# Nanobody design against an Arthrobacter DUF6966 domain-containing protein

The starting design was a 115-residue nanobody (VHH) set against a mostly helical face of its target, a DUF6966 domain-containing protein from Arthrobacter.

Target: MGKLKWRVLFPWRGNSRARRRVELMTDLSQLNRLLDDCDVRHWPSWASQGLVLLESDEPRGLSHIRRAYGGMGSLNDVILSVRNGHRLAVEDEKAVNDQFRALCSLVYDHTVWLQEDLEGMRLR

Starting design: EVQLVESGGGLVQTGDSLRLSCAASGSISGVNFMAWFRQAPGKQRELVARVSRNGNTFYADFAKVRFTISRDTAKQTVYLQMSSLRPEDTAVYYCAVFLLPRFYWGQGTQVTVSS

Predicted starting complex, target first:
């Protein structure tokens, strides 16, 4: 049964890959801006490095991005707040965190999809 | 629509300093960051340094000590000050900006460092 079946079962994957990549770069760019504007440490540089790697060495870019999810001090543990030293209005904290979590989810989903696509190609 | 024009490249000797400039036309107020890349013959293009819209910088390991990125927001210009140049710094240096959803690139400027 092997992973070669994946391409046969989903023939549009090759065509939709470019769209997924654009969506990933778009969502990661918005995440980078949000974190940078909130004066978050570390994570804006991580996001911009991801954009650089996606442009120059996509497999490394995907690994770089995915490594931020899970484990101690992961991206998922970040809470944007004035109390944590971030730049935002207190009244905006809920909305900004809701957008932050949505962007993190979109970035993760696209990253996993693209990595699985690469794995399918390797099995041939 | 953004156009980037690099200048300041040339032939220099080992140990020299050189300042590269990159001027942007069109609005770049919305960019995520501006960056310098380089590409040596037969090698992949690599990041040298980047600076975010808020002024935060990042450097590749080879550049941390010897190179400084800066920007003049009023002139829409980014600079790369390079010091203690070595033959292995010989490359075409490219200015780039990331403006959602893509990178915009300059034409590149050649830096050649002789022994």
């Amino acid at each position: 049964m092997g992973k070669l079946k994946w391409r046969v079962l989903f023939p549009w994957r090759g065509n939709s890959r470019a769209r997924r990549r654009v969506e990933l770069m778009t969502d990661l760019s918005q995440l980078n801006r949000l974190l940078d504007d909130c004066d978050v440490r570390h994570w804006p540089s991580w996001a911009s490095q991801g954009l650089v790697l996606l442009e120059s060495d996509e497999p490394r870019g995907l690994s770089h991005i995915r490594r931020a999810y899970g484990g101690m001090g992961s991206l998922n543990d970040v809470i944007l707040s004035v109390r944590n030293g971030h730049r935002l209005a207190v009244e905006d904290e809920k909305a900004v965190n809701d957008q932050f979590r949505a962007l993190c989810s979109l970035v993760y989903d696209h990253t996993v999809w693209l990595q699985e696509d690469l794995e399918g190609m390797r099995l041939r | 629509e953004v156009q980037l024009v690099e200048s300041g490249g040339g032939l220099v000797q080992t140990g020299d300093s050189l300042r590269l400039s990159c001027a942007a036309s069109g609005s770049i107020s919305g960019v995520n960051f501006m960056a310098w890349f380089r590409q040596a013959p037969g090698k992949q293009r690599e990041l040298v340094a980047r600076v975010s819209r808020n002024g935060n910088t990042f450097y590749a390991d080879f550049a941390k000590v010897r190179f400084t990125i800066s920007r003049d927001t009023a002139k829409q210009t980014v600079y790369l000050q390079m010091s203690s140049l070595r033959p292995e710094d010989t490359a075409v240096y490219y200015c780039a900006v990331f403006l959602l959803p893509r990178f915009y690139w300059g034409q590149g400027t050649q830096v050649t460092v002789s022994s």

Numbering is sequential along each chain, not by antibody convention. The binder's CDR1 hydrogen-bonded to target Ser29, Asn32 and Arg33, while CDR2 met target Asp36, Asp37, Ser45, Ser48 and Gln49. Binder Phe33, Phe37, Phe98 and Phe103 covered a hydrophobic patch around target Leu51 and Val52.

All structures and binding effects here, however plausible, were computed rather than measured. Each candidate was built on the best design so far, called the parent sequence.

## 1. Ser52→Lys

Binder Ser52, in CDR2, hydrogen-bonded to target Asp36. Ser52→Lys versus the parent sequence: predicted weaker. No reliable pose emerged. Lysine complements aspartate in charge, but was probably too long for this space.

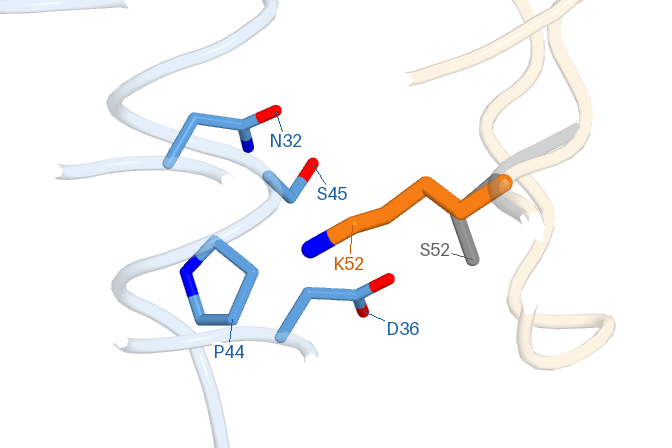
Ser52→Lys laid onto the parent's pose near target Asp36, with the old side chain gray, the new one orange and target residues blue. These views use one predicted model apiece and draw its polar contacts as dashes; only those that persist from model to model count as bonds in the text.

## 2. Pro101→Val

Binder Pro101, in CDR3, only grazed target Met25 and Thr26. By the model's reckoning, the Pro101→Val variant was a stronger binder than the parent sequence, and it was carried forward.

Valine packed against target Thr26, while binder Leu100 traded its own contact there for a backbone hydrogen bond to target Ser29. Removing proline's constraint may have let the loop settle closer.

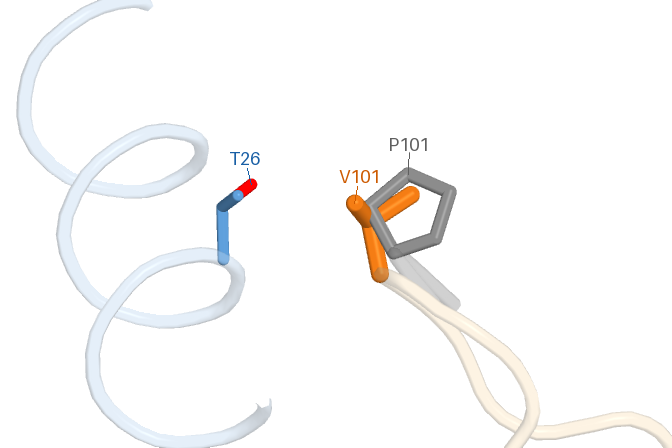
Pro101→Val beside target Thr26.

## 3. Arg50→Gly/Asn56→Tyr/Phe103→Arg

In CDR2, Arg50 hydrogen-bonded to target Ser45 and Gln49 and lay against Ser48, while Asn56 skimmed target Asp36 and Asp39. CDR3's Phe103 rested on target Leu51, Val52 and Glu55. This variant was predicted to be strongly affinity-lowering.

It could not be placed with confidence. Losing arginine's hydrogen bonds and putting a charge on the hydrophobic patch were both plausible costs.

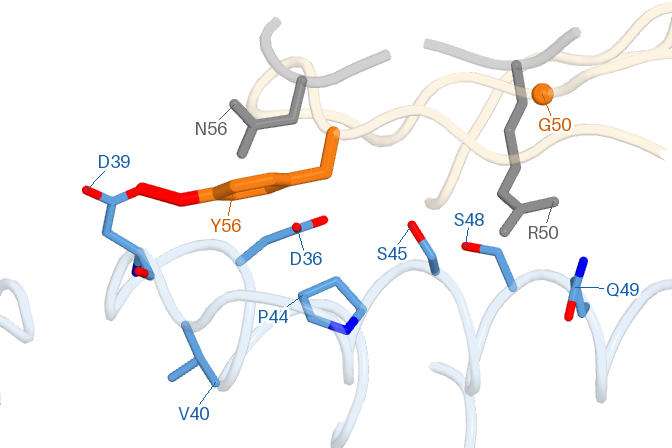
Asn56→Tyr and Arg50→Gly near target Asp36, Asp39, Ser45, Ser48 and Gln49.

## 4. Asn32→Asp/Arg53→Gly/Phe103→Tyr

CDR1's Asn32 hydrogen-bonded to target Ser29, Asn32 and Arg33. CDR2's Arg53 lay against target Arg33 and formed a salt bridge with Asp37, and binder Phe103 covered the hydrophobic patch. When all three were changed, what followed was a large predicted impairment of binding.

The pose was unresolved. Glycine could not have kept the salt bridge, but no single edit could be blamed.

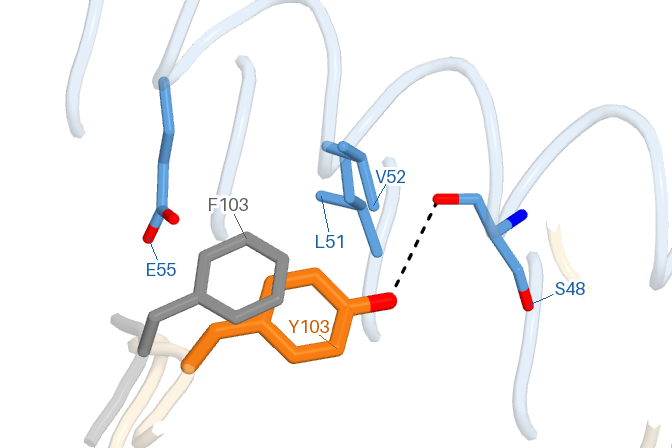
Phe103→Tyr near target Leu51, Val52 and Glu55.

## 5. Asn32→Gln

Binder Asn32 made hydrogen bonds with target Ser29, Asn32 and Arg33. According to the structural model, Asn32→Gln decreased binding.

Glutamine still bonded to target Asn32 and the Ser29 backbone, but merely packed against Arg33, which also lost its bond to binder Gly30. Despite gains at binder Leu47 and Arg50, the extra methylene seemed to unsettle a closely spaced network.

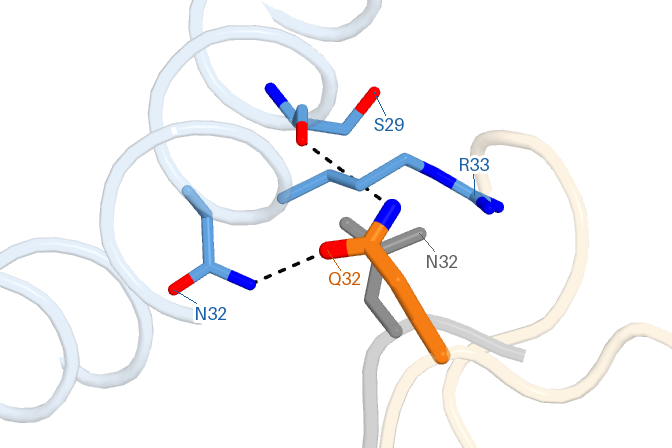
Asn32→Gln among target Ser29, Asn32 and Arg33.

## 6. Phe103→Tyr

Binder Phe103 packed against target Leu51, Val52 and Glu55. Phe103→Tyr alone versus the parent sequence: predicted far weaker.

No dependable pose was found. Tyrosine's hydroxyl may have been crowded or buried without a partner. This edit could by itself have accounted for candidate 4, leaving that candidate's other edits unjudged.

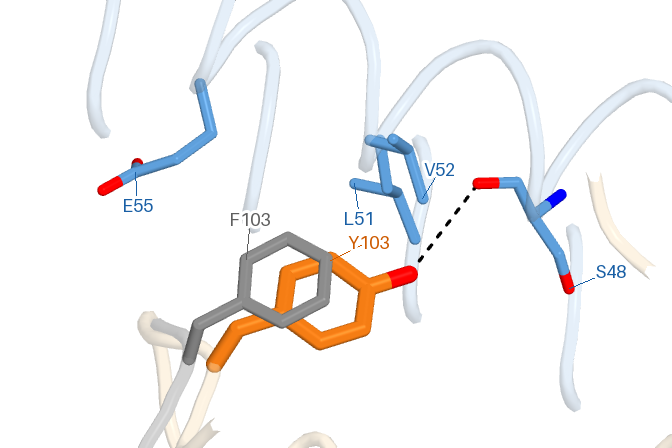
Phe103→Tyr beside target Ser48, Leu51, Val52 and Glu55.

## 7. Asn54→Arg/Thr57→Ile/Phe58→Asp

Within CDR2, Asn54 hydrogen-bonded to the backbone of target Asp36, Thr57 had no consistent contact, and Phe58 brushed target Ser45. The model reckoned this variant a far stronger binder, and it became the parent sequence.

The pose shifted. Arg54 formed a salt bridge with target Asp39 and packed against Asp37 and the like-charged Arg87. Target Arg41 gained a salt bridge to binder Asp58 and a hydrogen bond to the Ile57 backbone. Framework Gln44 reached target Leu53, and framework Arg45 reached target Gln49 and Val52, while CDR1 lost hydrogen bonds. Charge pairing with the target's loop probably helped, though the edits were not separated.

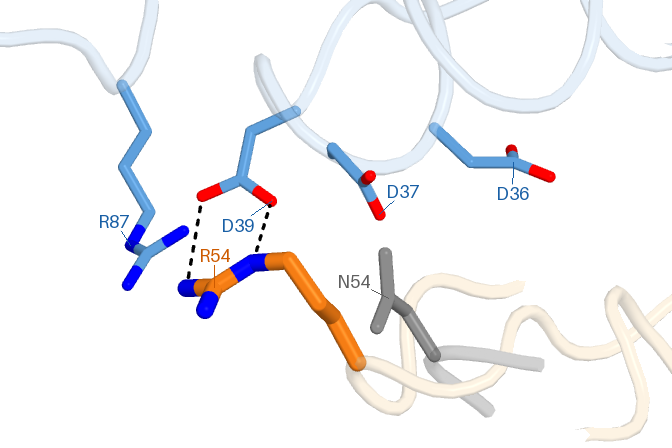
Asn54→Arg near target Asp36, Asp37, Asp39 and Arg87.

## 8. Phe33→Tyr/Ile57→Val/Val101→Pro

CDR1's Phe33 lay against target Ser48, the binder's Ile57 backbone bonded to target Arg41, and binder Val101 touched target Thr26. The computed effect of this variant was sharply affinity-lowering.

Tyrosine kept its contact, but neither valine nor proline held one, and framework packing on target Val52 and Leu53 diminished. Restoring proline undid an earlier gain, which likely contributed.

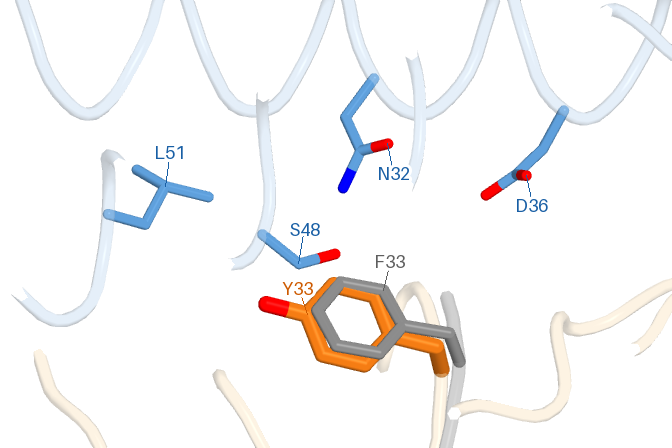
Phe33→Tyr near target Asn32, Asp36, Ser48 and Leu51.

## 9. Phe33→Leu/Arg50→Tyr/Asn56→Asp

Binder Phe33 touched target Ser48, and binder Asn56 hydrogen-bonded to target Asp39. Binder Arg50 now formed a salt bridge with target Asp36, bonded to Ser48 and packed against Pro44 and Ser45. Changing all three brought a severe impairment of modelled binding.

The pose moved: Leu33 and Tyr50 both met target Ser48 and Val52, Asp56 bonded to target Ser45, and several framework contacts vanished. Removing a positive charge and adding a negative one probably suited the target's aspartates poorly.

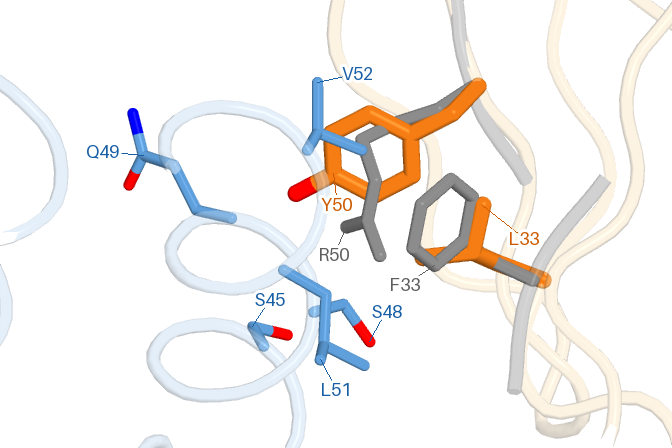
Arg50→Tyr and Phe33→Leu near target Ser48, Gln49 and Val52, with the old binder laid onto the new pose.

## 10. Ser52→Arg/Asp58→Trp/Val101→Asn

Binder Ser52 sat against target Asp36, binder Asp58 paired with target Arg41, and binder Val101 packed against target Thr26. In the structural model, these edits greatly decreased binding.

No convincing pose formed. Arginine may have crowded position 52, as lysine seemed to, but tryptophan also added bulk and removed a charge.

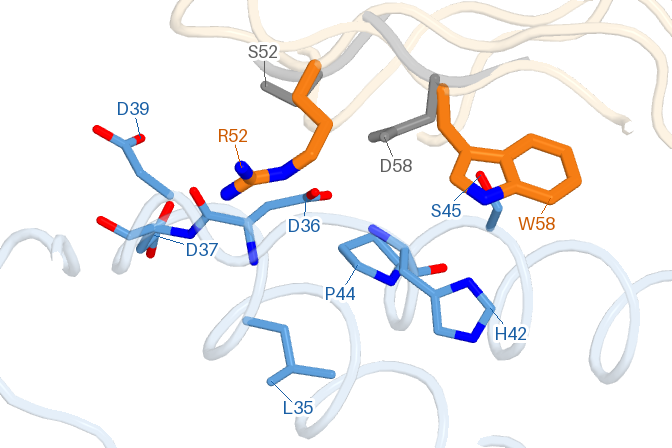
Ser52→Arg and Asp58→Trp laid onto the parent's pose near target Asp36, His42, Pro44 and Ser45.

## 11. Asp58→Ala

Binder Asp58 formed a salt bridge with target Arg41. Asp58→Ala versus the parent sequence: predicted much weaker.

Alanine only packed against target Ser45, and binder Arg54 switched its salt bridge from target Asp39 to Asp37. This isolated edit suggested that the carboxylate anchored CDR2 to the target's loop.

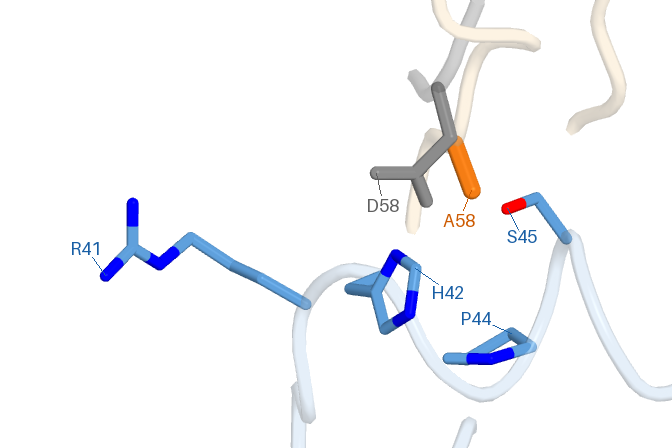
Asp58→Ala near target Arg41, His42, Pro44 and Ser45.

## 12. Asn32→Asp

Since the shift in candidate 7, binder Asn32 had only glancing contact with target Ser29, Arg33 and Asp36. By the model's estimate, the Asn32→Asp variant bound more strongly, and it became the parent sequence.

Aspartate formed a salt bridge with target Arg33, and binder Val101 gained packing on target Met25. Unlike glutamine, aspartate added a complementary charge without extra length, which likely explained the gain.

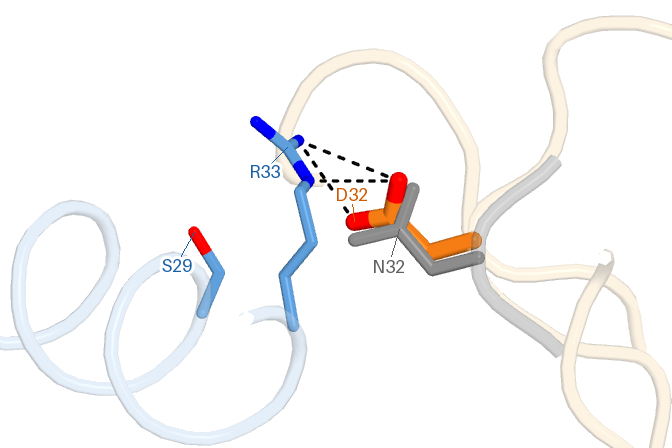
Asn32→Asp beside target Ser29 and Arg33.

## 13. Arg50→Ser/Arg54→His/Asn56→Lys

Binder Arg50 engaged target Asp36, Pro44 and Ser48, and binder Arg54 lay against target Asp37 and Arg87. Binder Asn56 touched target Asp39 and bonded to Asp36 and the Val40 backbone. The prediction classed this variant as heavily affinity-lowering.

In a shifted pose, His54 bonded to target Asp37 and Lys56 paired with target Asp39, but Ser50 held nothing steadily. The new bonds apparently could not offset the lost arginine and framework contacts.

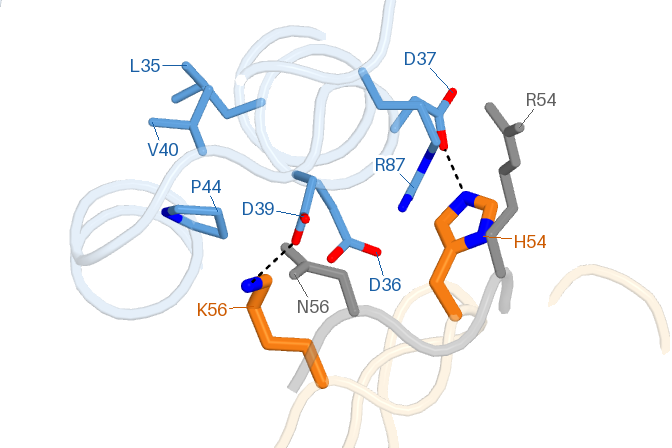
Asn56→Lys and Arg54→His near target Asp36, Asp37, Asp39 and Arg87.

## 14. Asp32→Gln/Asn56→Asp/Asp58→Thr

Binder Asp32 paired with target Arg33, and binder Asn56 contacted target Asp36, Asp39 and Val40. In this parent, binder Asp58 packed against target Arg41 and hydrogen-bonded to Ser45 and the His42 backbone. From the three edits followed a large computed loss of binding.

Gln32 bonded only to the backbone of target Ser29, and Thr58 simply rested on target Ser45. Asp56 paired with target Arg87 but sat near the like-charged Asp39. Losing two well-placed carboxylates probably outweighed the new salt bridge.

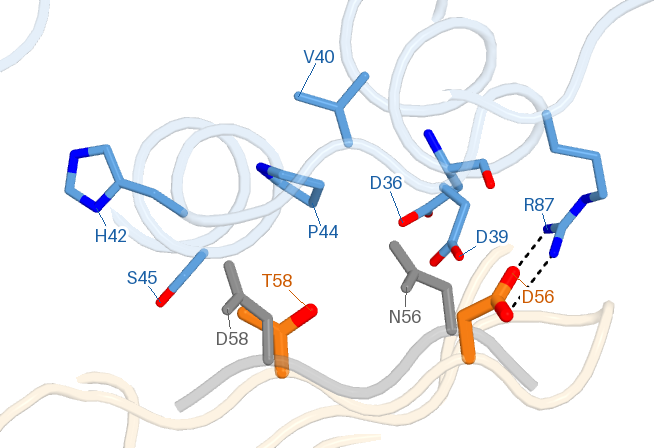
Asn56→Asp and Asp58→Thr near target Asp39, His42, Ser45 and Arg87.

## 15. Phe33→Tyr

Binder Phe33 packed against target Ser48. According to the model, Phe33→Tyr alone reduced binding.

Tyrosine kept that packing and added a hydrogen bond to the same serine, while framework Trp105 lost its bond to target Glu55. The local contacts did not explain the decline.

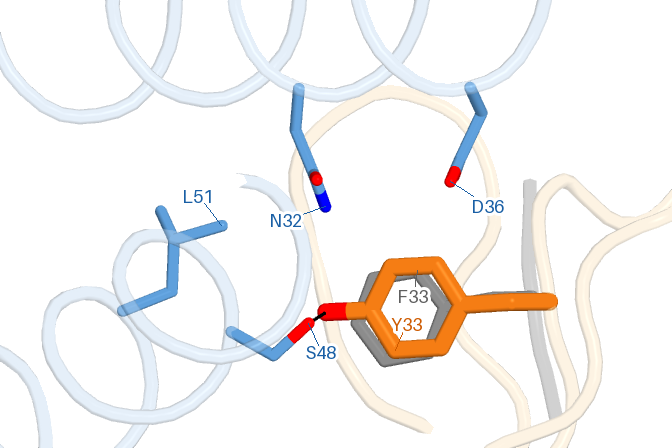
Phe33→Tyr beside target Ser48, with Asn32, Asp36 and Leu51.

## 16. Phe98→Leu

Binder Phe98, in CDR3, packed against target Ser29 and Leu51. Phe98→Leu versus the parent sequence: predicted weaker.

Leucine scarcely reached either residue, and binder Val101 lost target Met25. The smaller side chain probably underfilled the space that the ring had occupied.

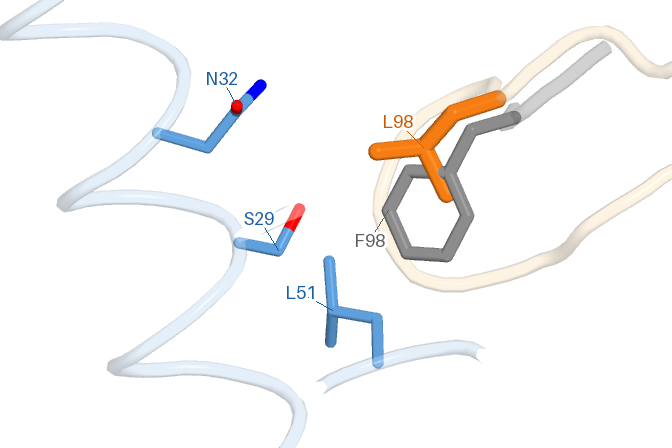
Phe98→Leu near target Ser29, Asn32 and Leu51.

## What the predictions favor

Candidate 12 was the best design, carrying Asn32→Asp/Asn54→Arg/Thr57→Ile/Phe58→Asp/Pro101→Val. Its interface was confidently modelled, and it was predicted to bind far better than the start.

Final design: EVQLVESGGGLVQTGDSLRLSCAASGSISGVDFMAWFRQAPGKQRELVARVSRRGNIDYADFAKVRFTISRDTAKQTVYLQMSSLRPEDTAVYYCAVFLLVRFYWGQGTQVTVSS

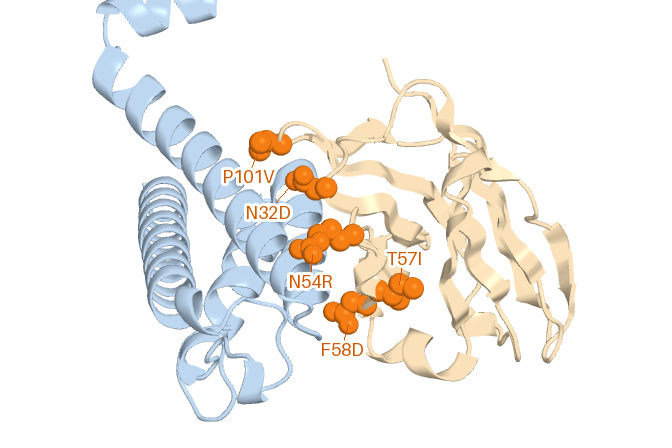
The final complex, target pale blue and binder pale orange, with side chains that differ from the start as orange spheres.

The predictions favored phenylalanine at binder positions 33, 98 and 103, facing the target surface around Ser48, Leu51 and Val52. They preferred valine to proline at binder 101, near target Met25 and Thr26. Framework residues 37, 44, 45, 47 and 105 extended the interface along the target from Ser45 to Arg60.

On the polar side, the model favored aspartate at binder 32, opposite target Arg33, and at binder 58, against target Arg41, His42 and Ser45. Binder Arg50, Arg53, Arg54 and Asn56 faced target Asp36, Asp37 and Asp39. These four and binder Ile57 look worth keeping, though none was tested alone.

The predictions argued against tyrosine at binder 33 or 103, a smaller side chain at 98, glutamine at 32, long basic residues at 52, and removing the carboxylate at 58.